# Nanobody substitutions against a DUF465 protein

The target was a DUF465 domain-containing protein from Undibacterium, possibly a single domain of it.

Target sequence: MSISLLSHALEKECPELAEKIAMLRKDDPHFVRLLAAHDEVDSQITSDEAGTRQRLDDATLQQLKLRRCQLKDELYKIASNGSGNPCS

Starting nanobody (VHH) sequence: QVQLVESGGGLVQAEGSLRLSCLVSGDISRFFIEGWYRQAPGKQREFVARIYFNGNIAYADSVRGRFTISKDNSKKTLYLQMGSLQPEDTAVYYCRLASWGLYWGQGTQVTVSS

The predicted pose of the binder on its target:
């Protein structure tokens, strides 16, 4: 798993959380596992949209997109100390 | 919190069959992607098969038609039925589950002799 994929995406969306995210990636095994789950789901979606892997049916793709959103929301909650609102 | 234990590996002759099991501690119904990966000596870990939560299944081209992935939620177990085994199927096989985290098993060795 590339260390830079999701952390770059989160840092771009919420630059004020960048230092906290860097700390969590080093110190919190739960955050690391959750980040890896997000990356796995994102990889499945991205590969399908690029046409570089076996094609997913529409129902599976939509389920994965929902799960990616849910995983991202949970990552933001942890990084923001439970504020619950992602950066705009 | 979640632990995965693979079993069922071993030494088998070419054209033989094996059934791998992955016992999940915890609630298996909360996983969105369940799958098997393998790593042969000197190679990178590669995808073998996966089940999505809606029951859809994907296989690597190298195993399509020979391997069958399935799960039994009541036994908290993910399975890989491997048939028509060939020496190139020799690898450590890992189960992998994704939900609110990504979890790997410790692996089980499969060795296919010619």
């Amino acid at each position: 798993m590339s260390i830079s994929l999701l952390s770059h995406a989160l840092e771009k969306e919420c630059p004020e959380l960048a230092e906290k995210i860097a700390m969590l990636r080093k110190d919190d095994p739960h955050f690391v596992r959750l980040l890896a789950a997000h990356d796995e789901v994102d990889s499945q979606i991205t590969s399908d949209e690029a046409g570089t892997r076996q094609r997913l049916d529409d129902a599976t793709l939509q389920q994965l997109k929902l799960r990616r959103c849910q995983l991202k929301d949970e990552l933001y909650k942890i990084a923001s100390n439970g504020s619950g609102n992602p950066c705009s | 919190q979640v632990q995965l234990v693979e079993s069922g590996g071993g030494l088998v002759q070419a054209e033989g069959s094996l059934r791998l099991s992955c016992l999940v501690s915890g609630d298996i119904s909360r996983f969105f992607i369940e799958g098997w990966y393998r790593q042969a000596p000197g190679k990178q870990r590669e995808f073998v098969a996966r089940i999505y939560f809606n029951g859809n299944i994907a296989y690597a081209d190298s195993v399509r038609g020979r391997f069958t992935i399935s799960k039994d939620n009541s036994k908290k177990t993910l399975y890989l039925q491997m048939g028509s085994l060939q020496p190139e199927d020799t690898a450590v096989y890992y189960c992998r589950l994704a939900s609110w985290g990504l979890y790997w098993g410790q692996g089980t060795q499969v060795t296919v002799s010619s």

The site comprised two helical stretches of the target, R33 to Q44 and T60 to L71, and the intervening loop from R53 to D57. Numbering is sequential along each chain and follows no antibody scheme.

All structures and binding changes here were computed by a model that ranks predicted interfaces; nothing was measured. Each step substituted binder residues in the baseline, the best design up to that point. The first baseline was the starting nanobody, which had no reliable predicted pose.

## Step 1

Y to F at position 52 (CDR2), with G to T at position 101 (CDR3), ranked worse. The pair removed a hydroxyl and added a branched side chain at a flexible position. Neither design docked convincingly, so contacts could not explain the drop. The baseline stayed.

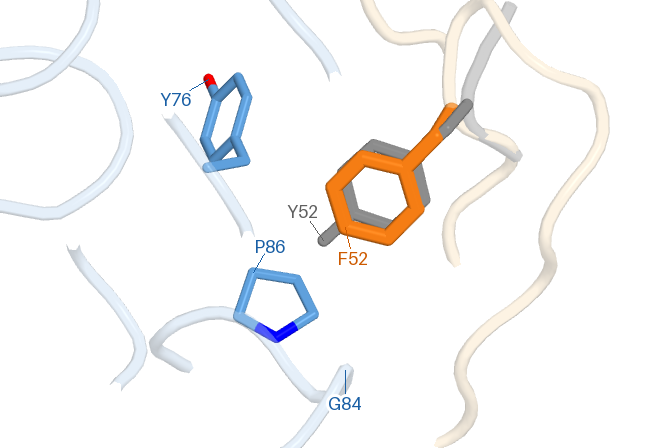
Y to F at position 52 near target Y76, G84 and P86, with the old binder laid onto the new pose; close-ups show old side chains gray, new ones orange and target residues blue. Dashes in these pictures mark polar contacts in a single prediction; the description keeps to bonds found in a majority of the models.

## Step 2

Two CDR3 substitutions, W to L at position 100 and G to L at position 101, also ranked worse and were dropped. The pose remained uncertain, leaving no dependable contacts to interpret.

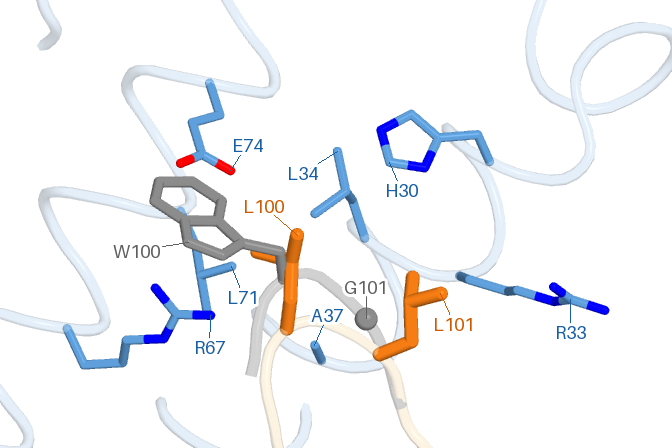
Leucines at positions 100 and 101, with target L34, R67, L71 and E74.

## Step 3

With F to V at position 32 (CDR1) and A to V at position 98 (CDR3), the design ranked far better. A defined pose appeared, with binder V32 against target L64 and R67, and binder V98 against target A37. Compact, nonpolar valines may have suited these helical surfaces, though their individual contributions were not separated. Both entered the baseline.

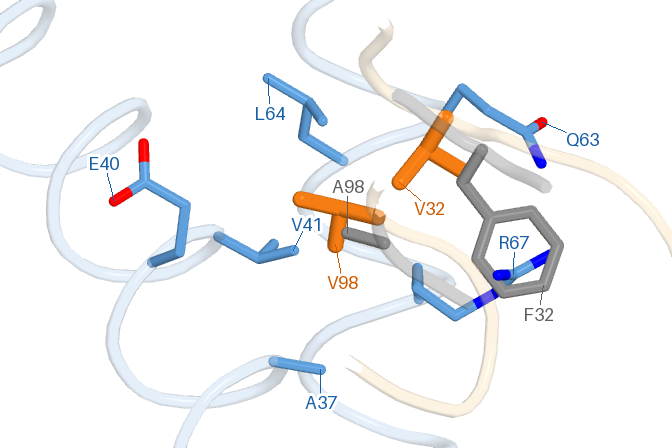
Valines at positions 32 and 98, with target A37, L64 and R67.

## Step 4

Y to S at position 52 and F to R at position 53, both in CDR2, ranked far worse. Binder Y52 had hydrogen-bonded to target Q44 and lain against Q44, L56, T60 and L64, while binder F53 touched target Q63. The variant could not be placed reliably, plausibly because a small hydroxyl side chain and a flexible cation could not replace two rings. Neither was kept.

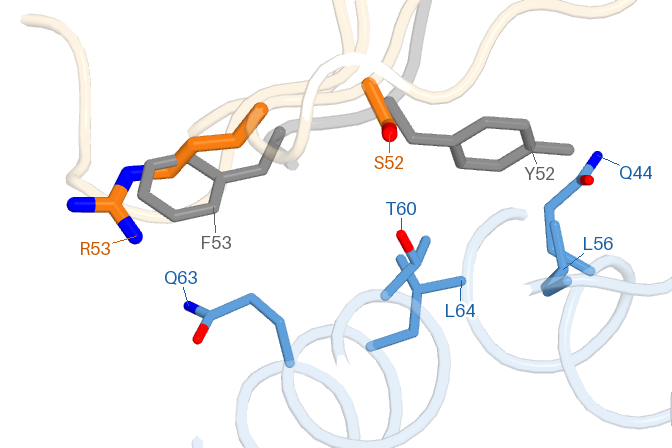
S52 and R53 of the variant laid onto the earlier pose, with target Q44, L56, Q63 and L64.

## Step 5

The design ranked far worse with R to I at position 30 (CDR1) and F to S at position 53. Binder R30 had made a backbone hydrogen bond to target R67, and now the whole pose became uncertain. Isoleucine retains that backbone, so losing the ring beside target Q63 seemed the likelier cause. The baseline held.

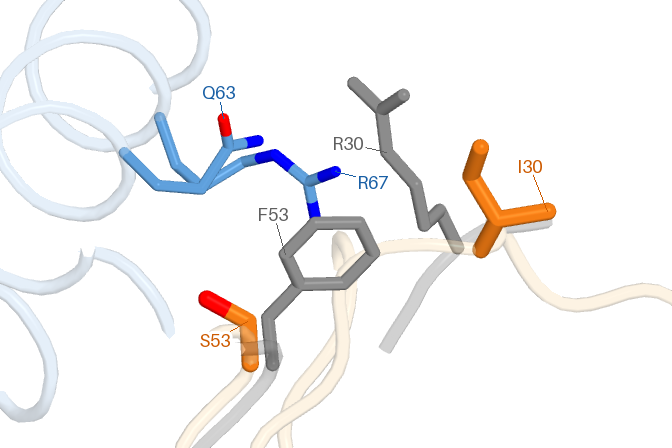
I30 and S53 of the variant laid onto the earlier pose, with target Q63 and R67.

## Step 6

Y to Q at position 59 (CDR2), together with L to F at position 102 (CDR3), ranked far worse and was discarded. Binder Y59 had bonded through its backbone to target Q54. Binder L102 had shared a backbone-to-backbone hydrogen bond with target R33 and rested on A36, A37 and E40. No credible pose survived; phenylalanine may have been too bulky so close to the helix.

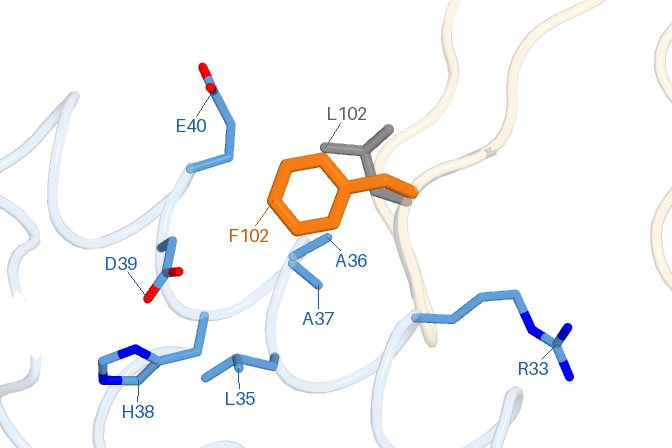
L to F at position 102, laid onto the earlier pose, with target R33, A36, A37 and E40.

## Step 7

In CDR1, R to D at position 30 and I to Q at position 33 ranked worse. Binder D30 kept the backbone bond to target R67. Binder Q33 hydrogen-bonded to target Q44 but gave up isoleucine's packing against Q44 and L64. Binder Y52 and N54 also lost packing with target Q44 and T60, respectively. One new polar bond apparently did not repay these losses, and the baseline stayed.

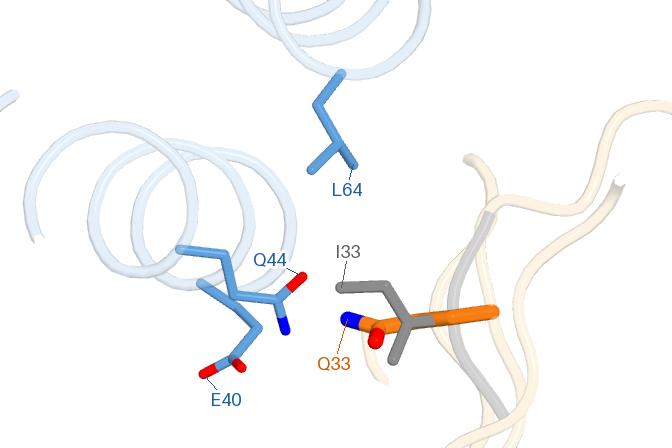
I to Q at position 33, with target E40, Q44 and L64.

## Step 8

R to G at position 30 and R to S at position 96 (CDR3) ranked better. Neither new residue touched the target consistently, so binder R30's backbone bond to target R67 and binder R96's salt bridge to target E40 disappeared. However, E40 gained a salt bridge from binder R50 and a hydrogen bond from framework Y37, and binder F31 settled against target R67.

Removing R96 may have freed the carboxylate for these partners. The gain came despite binder V32, I33 and Y52 losing contacts with target R67, L64 and Q44, respectively. Both substitutions were carried forward.

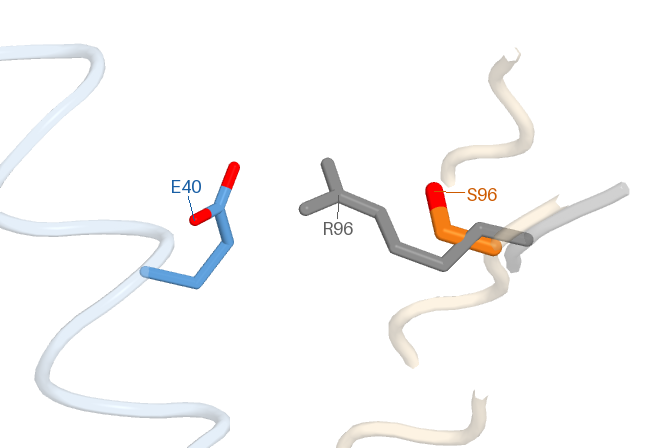
R to S at position 96, with target E40.

## Step 9

Pairing Y to F at position 52 with N to E at position 56 (CDR2) ranked far worse. Binder Y52 had covered target L56, T60 and L64, and binder N56 had hydrogen-bonded to target D57 and T60. The variant had no trustworthy pose. Glutamate cannot donate side-chain hydrogen bonds and may have been repelled by D57, although the missing tyrosine hydroxyl could also have mattered. The baseline was retained.

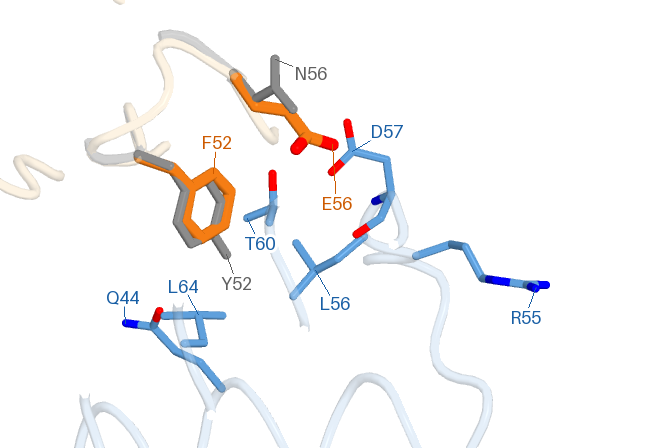
F52 and E56 of the variant laid onto the earlier pose, with target L56, D57, T60 and L64.

## Step 10

N to Q at position 56 and A to H at position 58, both in CDR2, ranked better. Binder Q56 kept the bond to target T60, reached the backbone of R55 and D57, and leaned on L56. Binder H58 packed against target Q54 and L56, where alanine had only grazed Q54. The longer amide and the ring seemed to fit the target loop more fully.

Binder Y52 also regained its bond and packing with target Q44, and binder N54 bonded to target D57, while binder W100 left target E74. This became the baseline.

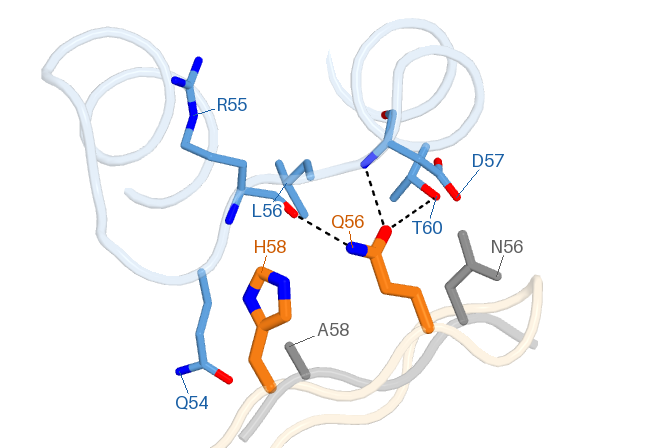
Q56 and H58 of the binder, with target Q54, R55, L56, D57 and T60.

## Step 11

I to T at position 57 (CDR2) plus H to G at position 58 ranked worse. Binder position 57 only brushed target Q54 with either side chain. Glycine surrendered the histidine's packing, and binder Y59 lost its backbone bond to Q54. New contact between binder V98 and target E40 apparently did not offset the looser hold on the loop. Neither substitution was kept.

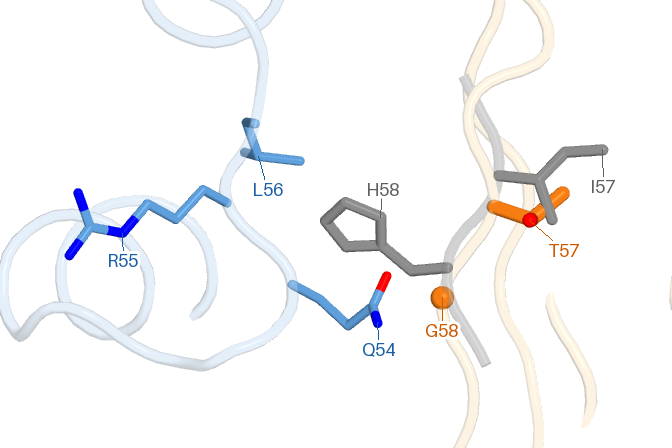
T57 and G58 of the binder, with target Q54, R55 and L56.

## Step 12

Combined with S to A at position 99 (CDR3), H to G at position 58 ranked worse. Packing on the target loop again receded, and binder A99 lacked serine's backbone bond to target R67, suggesting a small CDR3 shift. Binder Y52 and N54 also lost their hold on target Q44 and D57, respectively. The baseline stood.

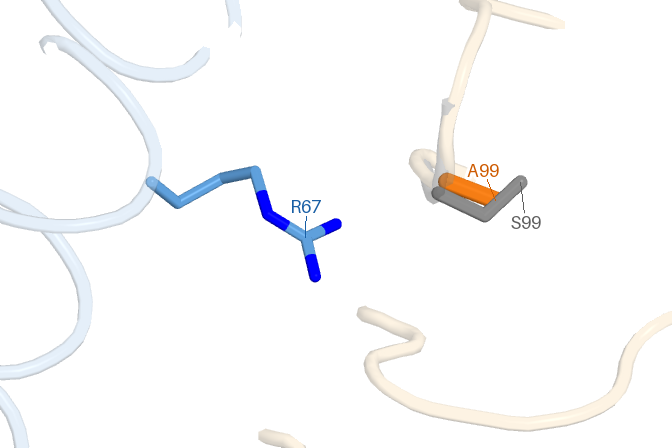
S to A at position 99, with target R67.

## Step 13

N to P at position 54 (CDR2), with H to G at position 58, ranked about the same. Binder P54 traded hydrogen bonds to target D57 and T60 for packing on A59, and binder G58 hardly reached the target. Framework R64 no longer sat close to the like-charged target R53. That relief, or proline's rigidity, may have balanced the losses. The baseline was unchanged.

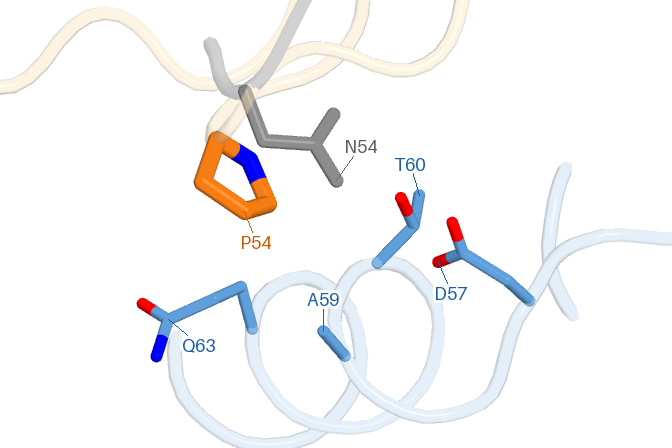
N to P at position 54, with target D57, A59 and T60.

## Step 14

Y to H at position 52 and F to Y at position 53 ranked far worse and were dropped. Binder Y52 had spanned target Q44, L56, T60 and L64, with binder F53 on target T60 and Q63. No reliable pose remained, so keeping rings was insufficient. Histidine may have been too small and polar, or the added hydroxyl at 53 poorly accommodated.

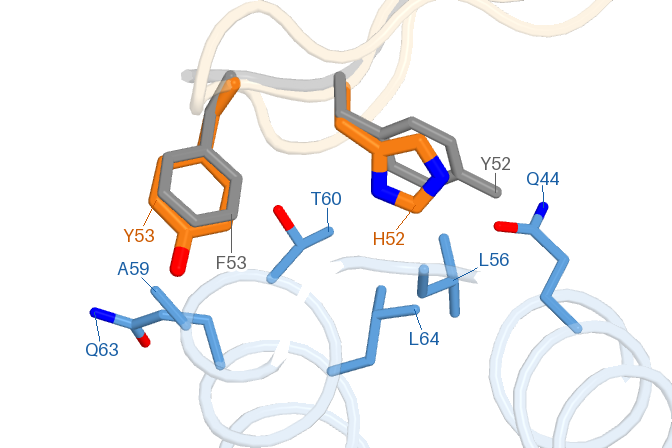
H52 and Y53 of the variant laid onto the earlier pose, with target Q44, T60, Q63 and L64.

## Step 15

The design with Y to N at position 52 and L to Q at position 102 ranked far worse. Binder N52 only skimmed target Q44 and L56, probably lacking tyrosine's reach. Binder Q102 still rested on target A36 and A37 but lost the backbone bond to R33. Binder Y59's bond to target Q54 also went. Easing the charge clash with target R53 did not rescue the design, and the baseline stayed.

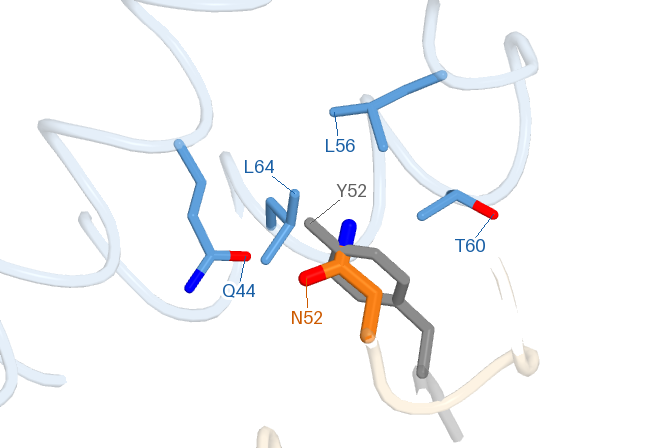
Y to N at position 52, with target Q44, L56, T60 and L64.

## Step 16

Q to E at position 56, with S to R at position 96, ranked far worse. The pose shifted, binder E56 lost glutamine's network with the target loop, and binder R96 found no steady partner. Binder Y37 and R50 released target E40, and binder N54 released target D57. Repulsion by D57 again seemed plausible, though restoring arginine could have contributed. Neither substitution was kept.

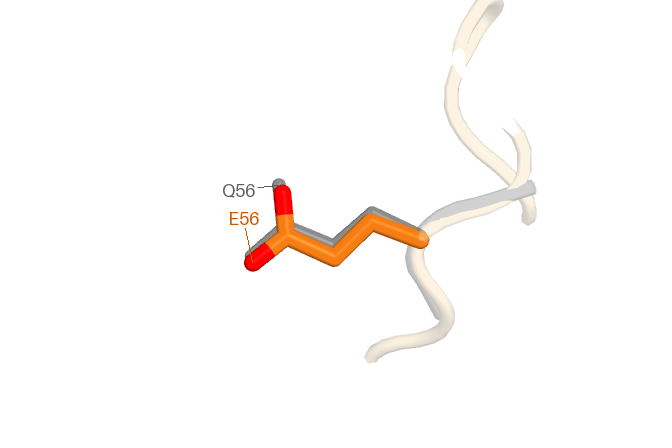
Q to E at position 56, with the old binder laid onto the new pose and no target residue near enough to draw.

## The resulting design

The best design came from step 10 and carried G30, V32, Q56, H58, S96 and V98. It ranked far better than the start, with a moderately confident predicted interface.

Final sequence: QVQLVESGGGLVQAEGSLRLSCLVSGDISGFVIEGWYRQAPGKQREFVARIYFNGQIHYADSVRGRFTISKDNSKKTLYLQMGSLQPEDTAVYYCSLVSWGLYWGQGTQVTVSS

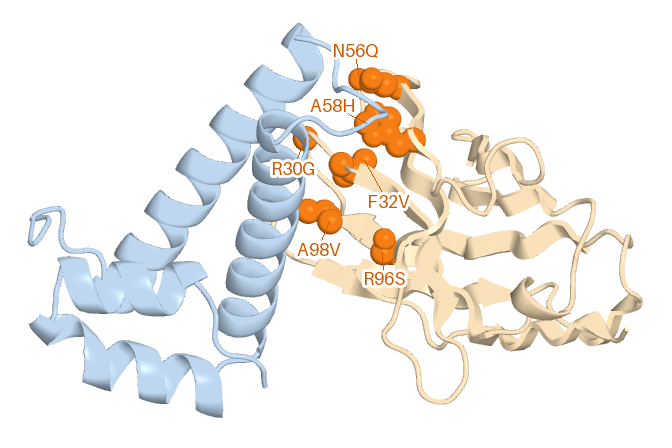
The final complex, with the target pale blue, the binder pale orange and side chains that differ from the start as orange spheres.

## What the predictions favored for this target

Substitutions always came in pairs, so single-position preferences remained inferences. In CDR2, the predictions favored tyrosine at 52, covering target L56, T60 and L64 while bonding to Q44, and phenylalanine at 53 against target T60 and Q63. The target loop suited a long neutral amide at binder position 56 and a ring at 58, while position 54 appeared more tolerant.

Target E40 was best served by binder R50 and Y37, in designs with small residues at 30 and 96. Valines at 32 and 98 accompanied the first defined pose. Binder W100 covered target L34, R67, Q70 and L71, and binder L102 lay on target A36 and A37. Backbone bonds tied binder F31 and S99 to target R67, binder Y59 to target Q54, and binder L102 to target R33.

The predictions argued against replacing binder Y52, F53 or L102, placing glutamate at 56 near target D57, or trading nonpolar packing at 33 for a single hydrogen bond.